The surface this binder covers centers on a target helix that presents methionine and leucine beside charged side chains, and extends onto neighboring strands and loops. The target is a PTS sugar transporter protein from Bacillota, possibly a single domain of it, and its partner is a 65-residue minibinder.

Target sequence: MIKLLRVDYRLVHGQVAISWSRHIGADCILVANDEVAKDEMRQSMLRLSKPQGMKLVIKSIEDSVKSIKSGVTDKYKMFIVVNNIQDVERLAKEIPELNYVNLGVLPANENTKALSKAINVTSEDVKTLKKLLAKNIEIDIQQVPTEAITHVDEKLLES

Starting binder: SQRERQRLMQAMEAIVRALADRLWEPPPGSPAARAIEELLRDMLKIAKALFGDEYDGKEDDQFFN

Co-folded model of the target and the binder:
């Protein structure tokens, strides 16, 4: 069962991962990322951020989809994390039960605009978010569970 | 000794965890963030060289098999 799909450029960050895992009642974190799946050192760093009592599994996007479609993950209360909006679309295209996305943290750079204090998006990100909204996927900005939710709609994306 | 090896491994884990927690304090891509990341990669290489696979296992990967 997928409890949450979150976008955070850090993937798993200690205190935030603990807070979200407790809030959603997760027992397994799936880190879905192509580059991390090939980088043993980054895998080791992420495993050190694992909340106590959680399982942490690291897979490419393709292997994440394969595992979810096989049903092997159905018995877990999964917290899925990705580090970019493109990978949300890659998962959502293959997994029809993905109908909610949490935008946690995406940093600013010279190619981004702010949707909130914590969420900065490129023009390509905006296009992808519009496609997700058009598929009736709910998208909310919330960095930590205690923060007020900002709903993402077409008006916010055009602001 | 085995006890000294265990203490060293625990100290290495504590240092790596502290650095990993601090990686995100400076802005991403800043010189400070890059320096912390480089130090983390070096410390993890040293830990793997000294302790091999007993340094934090991959056993959770089996849950999806």

All structures and outcomes here are computed predictions, and none comes from an experiment. Each variant makes a substitution in the incumbent, the best design so far, and is compared with it.

## Variant 1: L40I

Would the L40I variant, altered in binder helix 2, be a stronger or a weaker candidate for binding the target?

Prediction: Neither; it seems equivalent. Neither design can be placed reliably on the target, so there are no contacts to compare. The starting binder remains the incumbent.

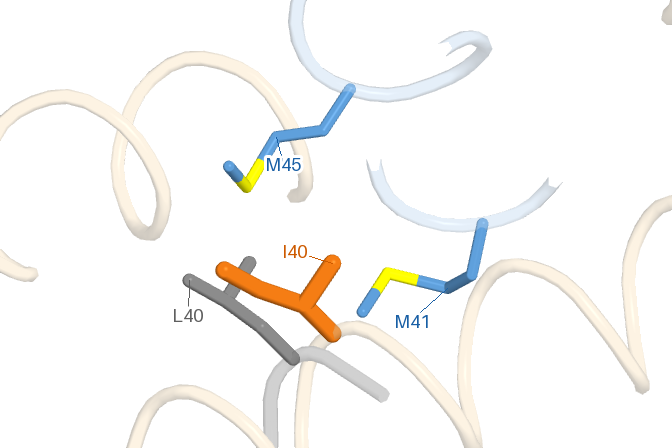
L40I is shown near target M41 and M45, with the old side chain gray, the new one orange and target residues blue. Each close-up shows one of several predicted models, with close polar atoms joined by dashes; the discussion ignores those that don't recur across predictions.

## Variant 2: N65I

Does N65I, at the binder's C-terminus, weaken or strengthen binding?

Prediction: Neither; modelled binding is steady. Whether this loop residue is polar or hydrophobic, the binder's placement stays uncertain. N65 is retained.

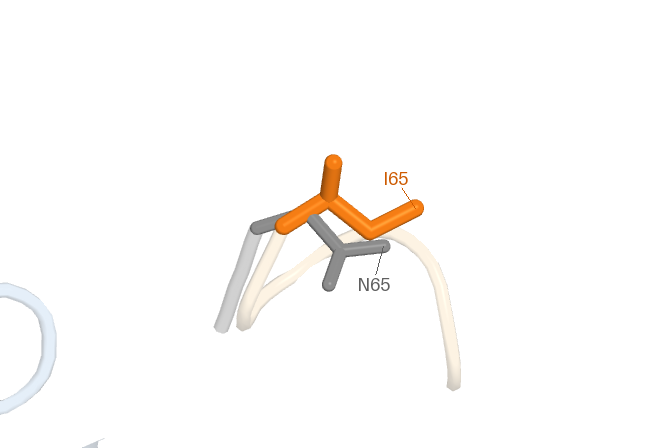
N65I is shown with no target residue close enough to draw.

## Variant 3: D60W

How would binding shift if the binder took on D60W in its C-terminal loop?

Prediction: It would likely weaken. A small acid becomes a bulky aromatic, but without a dependable arrangement for either complex, contacts cannot explain the decline. D60 stays.

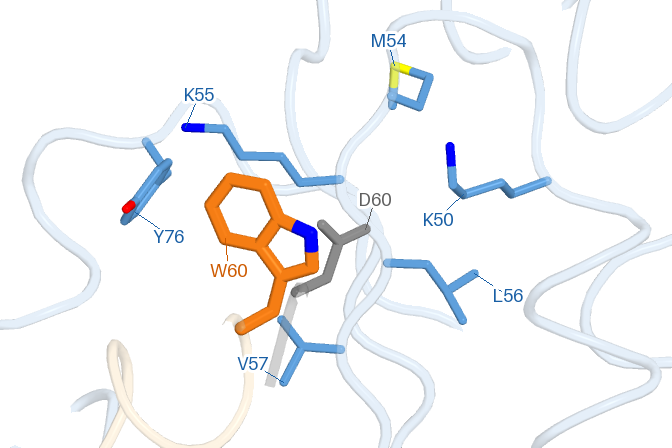
D60W appears with target residues including K55, L56, V57 and Y76.

## Variant 4: P28F

Compared with the incumbent, does P28F, in the loop between the binder's helices, improve binding?

Prediction: No, computed binding declines. Losing proline's rigid ring may loosen the loop, though this is conjecture because neither design docks convincingly. P28 stays.

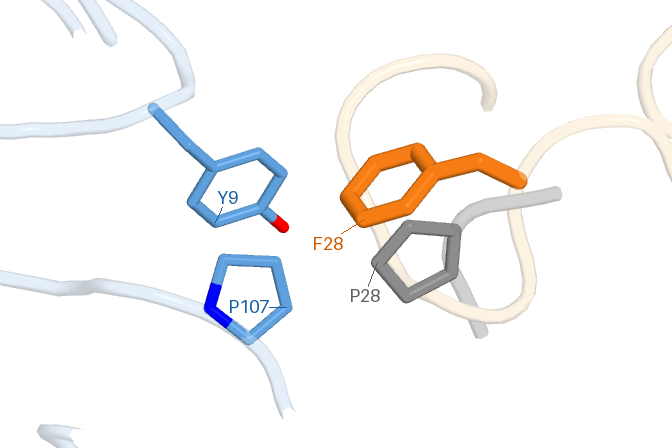
P28F appears with target Y9 and P107.

## Variant 5: Y55F

Would Y55F, in the binder's C-terminal loop, make a stronger or a weaker candidate?

Prediction: Far stronger, it seems. The binder now has a credible placement, in which F55 just grazes target L48. Removing tyrosine's hydroxyl may suit the hydrophobic surroundings, but so light a contact does not account for so large a gain. Y55F is carried forward.

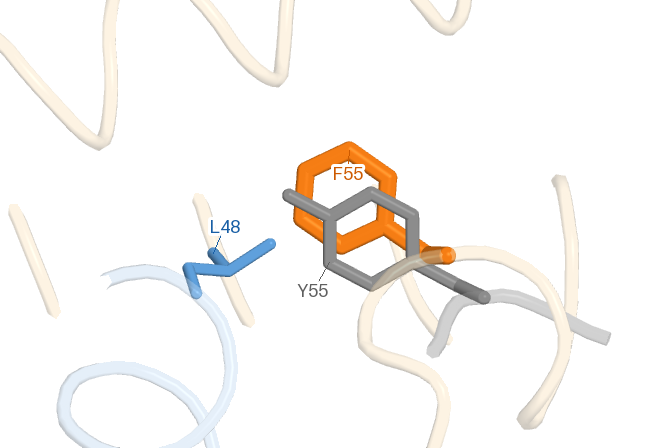
Y55F appears with target L48.

## Variant 6: E37W

Does E37W, in binder helix 2, weaken or strengthen binding?

Prediction: It weakens modelled binding. E37 rests against target M41, whereas W37 lies against target R42 and M45. Binder L40 and F55 gain packing with target M45 and L48, respectively, but binder R17 loses its packing with L48, and binder R41 loses its salt bridge to target D39. The large ring may shift the interface at the expense of more valuable interactions. E37 stays.

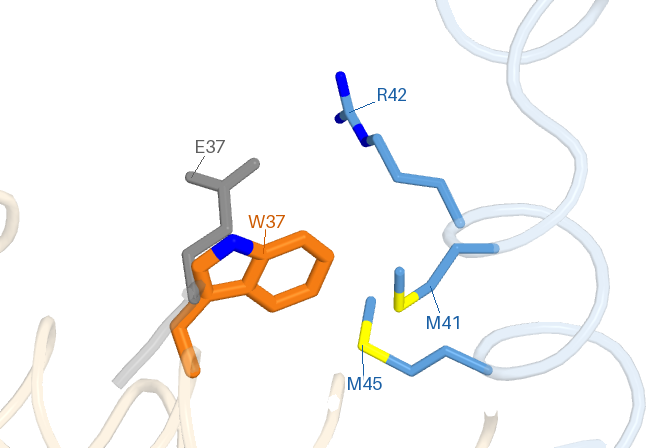
E37W appears with target M41, R42 and M45.

## Variant 7: F63G

How would binding shift if the binder took on F63G near its C-terminus?

Prediction: It would probably strengthen. F63 makes no lasting contact with the target, while G63 forms a backbone hydrogen bond to target K55, a strand residue. Glycine's flexibility plausibly lets the loop approach that strand. F63G joins Y55F in the incumbent.

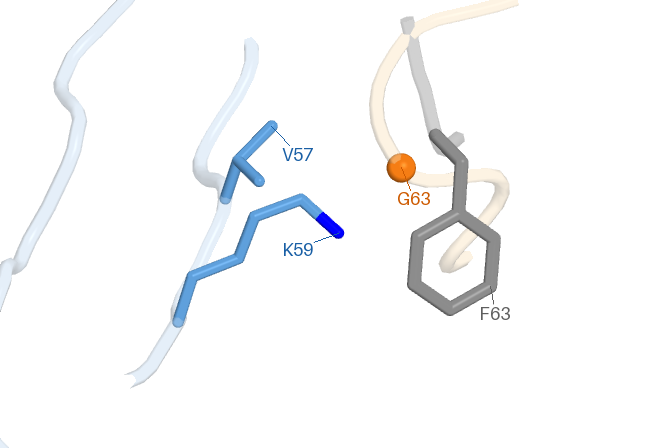
F63G appears with target V57 and K59.

## Variant 8: L40I

Does L40I improve binding in the incumbent that carries Y55F and F63G?

Prediction: No, expected binding declines. Binder L40 only brushes target M41 and M45, while I40 settles against M45 and binder F55 gains packing with target L48. These closer contacts do not explain the loss. L40 stays.

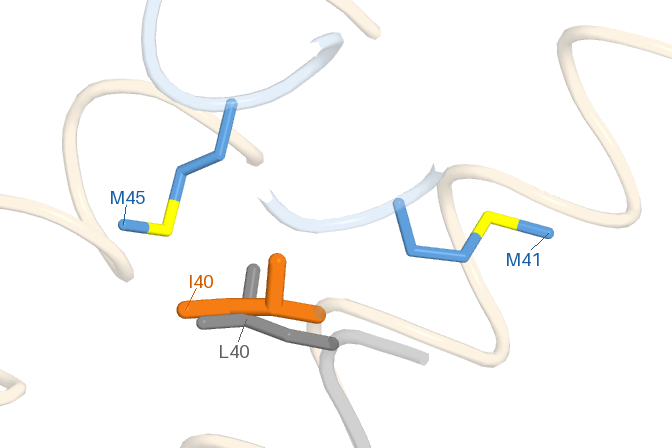
L40I appears with target M41 and M45.

## Variant 9: E37Q

Would the E37Q variant, altered in binder helix 2, be a stronger or a weaker candidate?

Prediction: Weaker, it seems. Glutamine is close to glutamate in size but uncharged, and it gives up the contact with target M41 without finding another. Tryptophan also loses that contact, suggesting that glutamate helps seat this part of the helix. E37 stays.

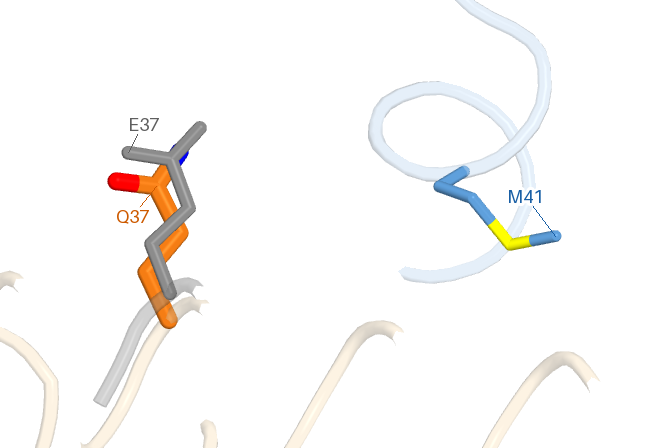
E37Q appears with target M41.

## Variant 10: A20I

Does A20I, in binder helix 1, weaken or strengthen binding?

Prediction: It strengthens computed binding. Alanine reaches only target M45, whereas isoleucine spans M45 and L48. Binder E13 and V16 lose their packing with target L48, but the larger side chain presumably covers this hydrophobic patch well enough to outweigh that. A20I is carried forward.

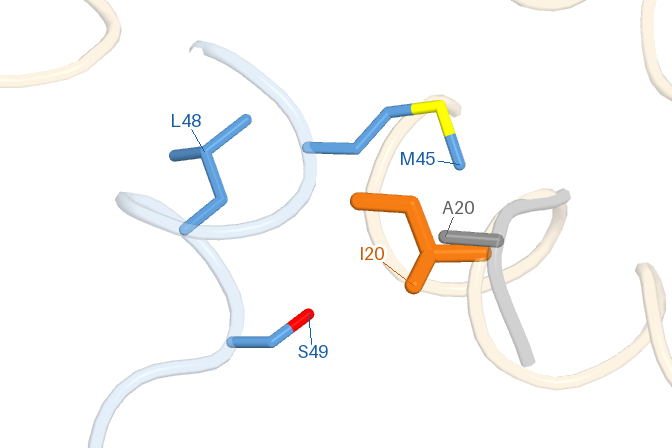
A20I appears with target M45, L48 and S49.

## Variant 11: K58Y

How would binding shift if the binder took on K58Y in its C-terminal loop?

Prediction: It would likely weaken. Both side chains lie against target R47, but only lysine forms a salt bridge with target E40. Losing that charge pair is the probable cost. K58 stays.

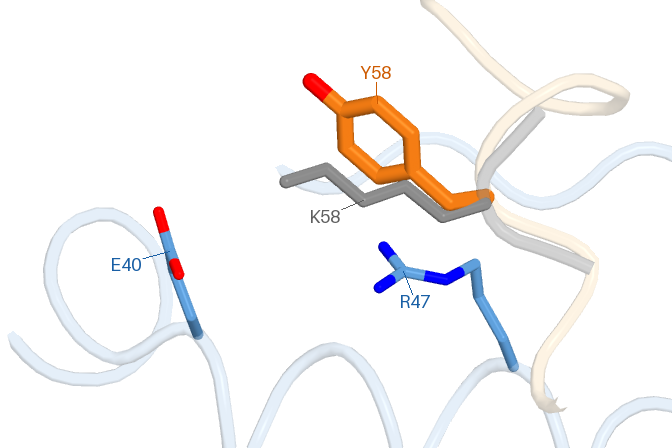
K58Y appears with target E40 and R47.

## Variant 12: L40I

With A20I now in the incumbent, does L40I improve binding?

Prediction: No, modelled binding is on a par. Leucine and isoleucine both sit against target M45, and the two isomers appear to do the same job here. L40 is retained.

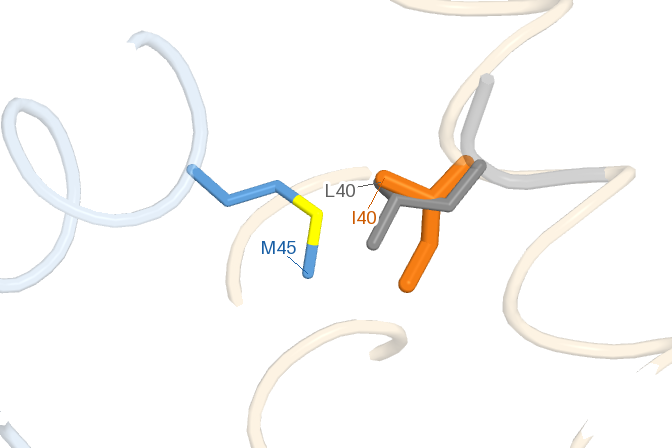
L40I appears with target M45.

## Variant 13: P26L

Would P26L, in the loop between the binder's helices, make a stronger or a weaker candidate?

Prediction: Neither; it seems equivalent. Position 26 has no persistent target contact in either form. Elsewhere, binder D56 gains packing with target R47, and binder K48 no longer holds its like charge near R47, but binder I20 loses its packing with target L48. These changes may cancel out. P26 stays.

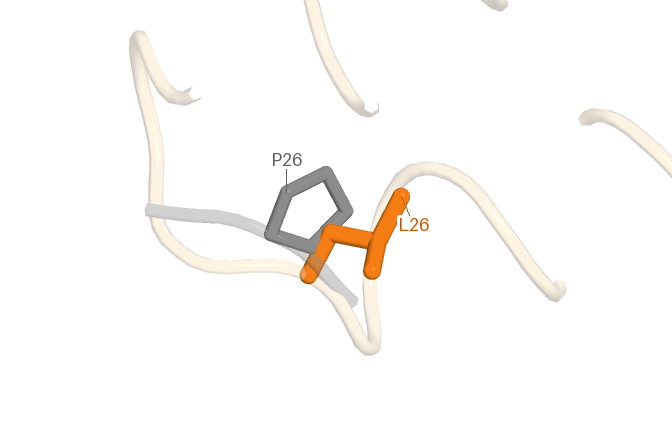
P26L is shown with no target residue near enough to draw.

## Variant 14: E13Q

Does E13Q, in binder helix 1, weaken or strengthen binding?

Prediction: It strengthens expected binding. E13 has no stable contact in the incumbent, while Q13 lightly meets target L48. Binder F55 also gains packing with that leucine, as does binder D56 with target R47. A neutral amide may be easier to accommodate than a charge beside the hydrophobic patch. E13Q is carried forward.

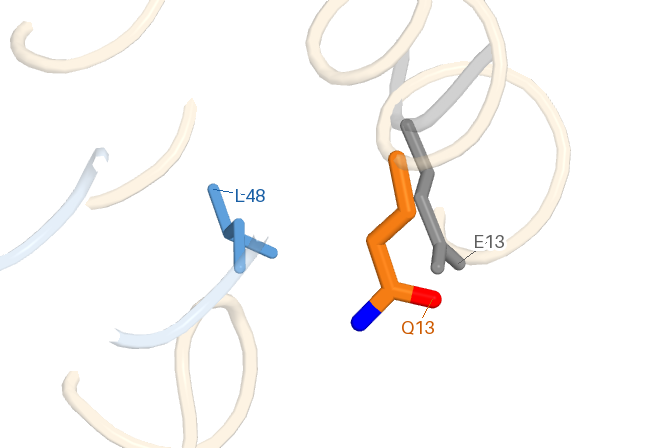
E13Q appears with target L48.

## Variant 15: L40I

How would binding shift if the binder, now carrying E13Q, took on L40I?

Prediction: It would probably not shift. Either isomer contacts target M45. Binder V16 takes over from I20 against target L48, and binder L44 loses its packing with M45, with no apparent net effect. L40 stays.

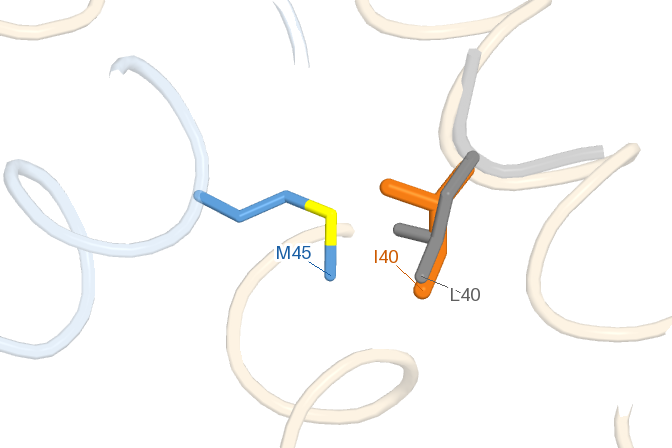
L40I is shown beside target M45.

## Variant 16: K45R

Compared with the incumbent, does K45R, in binder helix 2, improve binding?

Prediction: No, computed binding is on a par. Both residues are positive and only skim target M41, which probably explains why the exchange matters little. K45 stays.

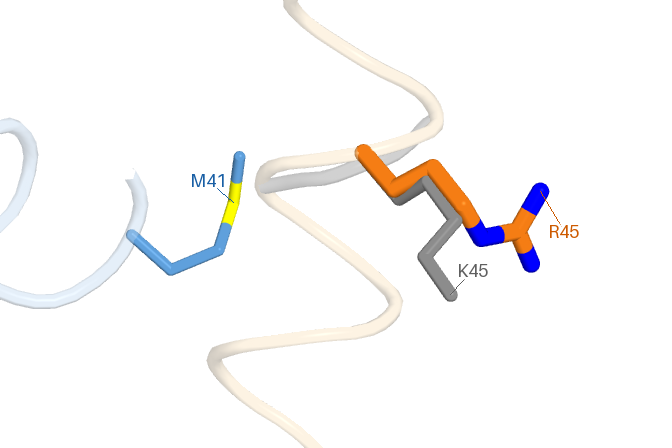
K45R appears with target M41.

## Variant 17: D61E

Would D61E, in the binder's C-terminal loop, make a stronger or a weaker candidate?

Prediction: Neither; it seems equivalent. The longer acid loses aspartate's glancing contacts with target R47 and L56, while binder N65 gains a backbone hydrogen bond to target Y76. The changes appear to be minor or offsetting. D61 stays.

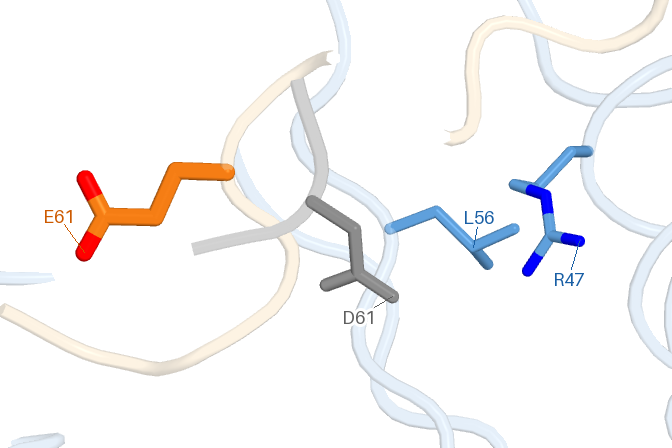
D61E appears with target R47 and L56.

## What the predictions favor

The best design in the series is variant 14, which carries E13Q, A20I, Y55F and F63G. It ranks far above the starting binder, and its interface is predicted with confidence.

Final binder: SQRERQRLMQAMQAIVRALIDRLWEPPPGSPAARAIEELLRDMLKIAKALFGDEFDGKEDDQGFN

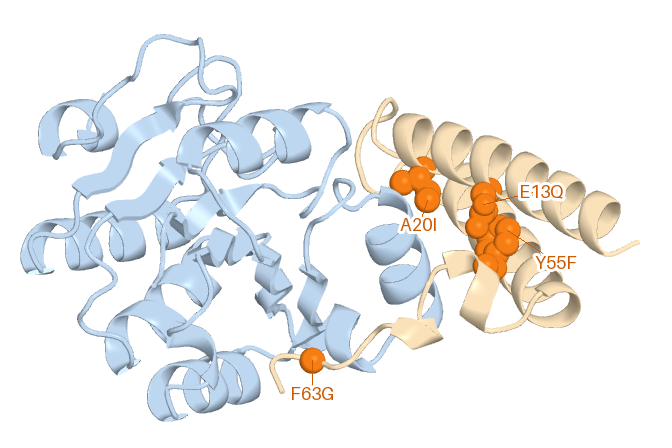
The final complex shows the target in pale blue, the binder in pale orange and the side chains that differ from the start as orange spheres.

The predictions favor hydrophobic cover for target M41, M45 and L48, supplied by binder I20, L40, L44 and F55. Phenylalanine in place of tyrosine at 55 gives the largest step, isoleucine beats alanine at 20, and neutral glutamine beats glutamate at 13. Binder R17 adds packing and a hydrogen bond to the backbone of target L48.

Around this patch, the favored design matches charges, pairing binder R41, D56 and K58 with target D39, R47 and E40, respectively.

Farther out, binder W24 lies against target Y9, R10 and H13, and binder P28 against target Y9 and P107. In the binder's tail, glycine at 63 makes a backbone hydrogen bond to target K55, and the aromatic F64 nestles among target residues including L30, V57, V72, Y76 and M78. The roles of binder R17, W24, R41, L44, D56 and F64 rest on modelled contacts alone, since no variant changes them.

The predictions disfavor tryptophan or glutamine in place of binder E37, and the aromatic substitutions P28F, K58Y and D60W. L40I is neutral or worse depending on the background. Extra hydrophobic bulk is best reserved for places like position 20, where it reaches more nonpolar surface without costing a salt bridge.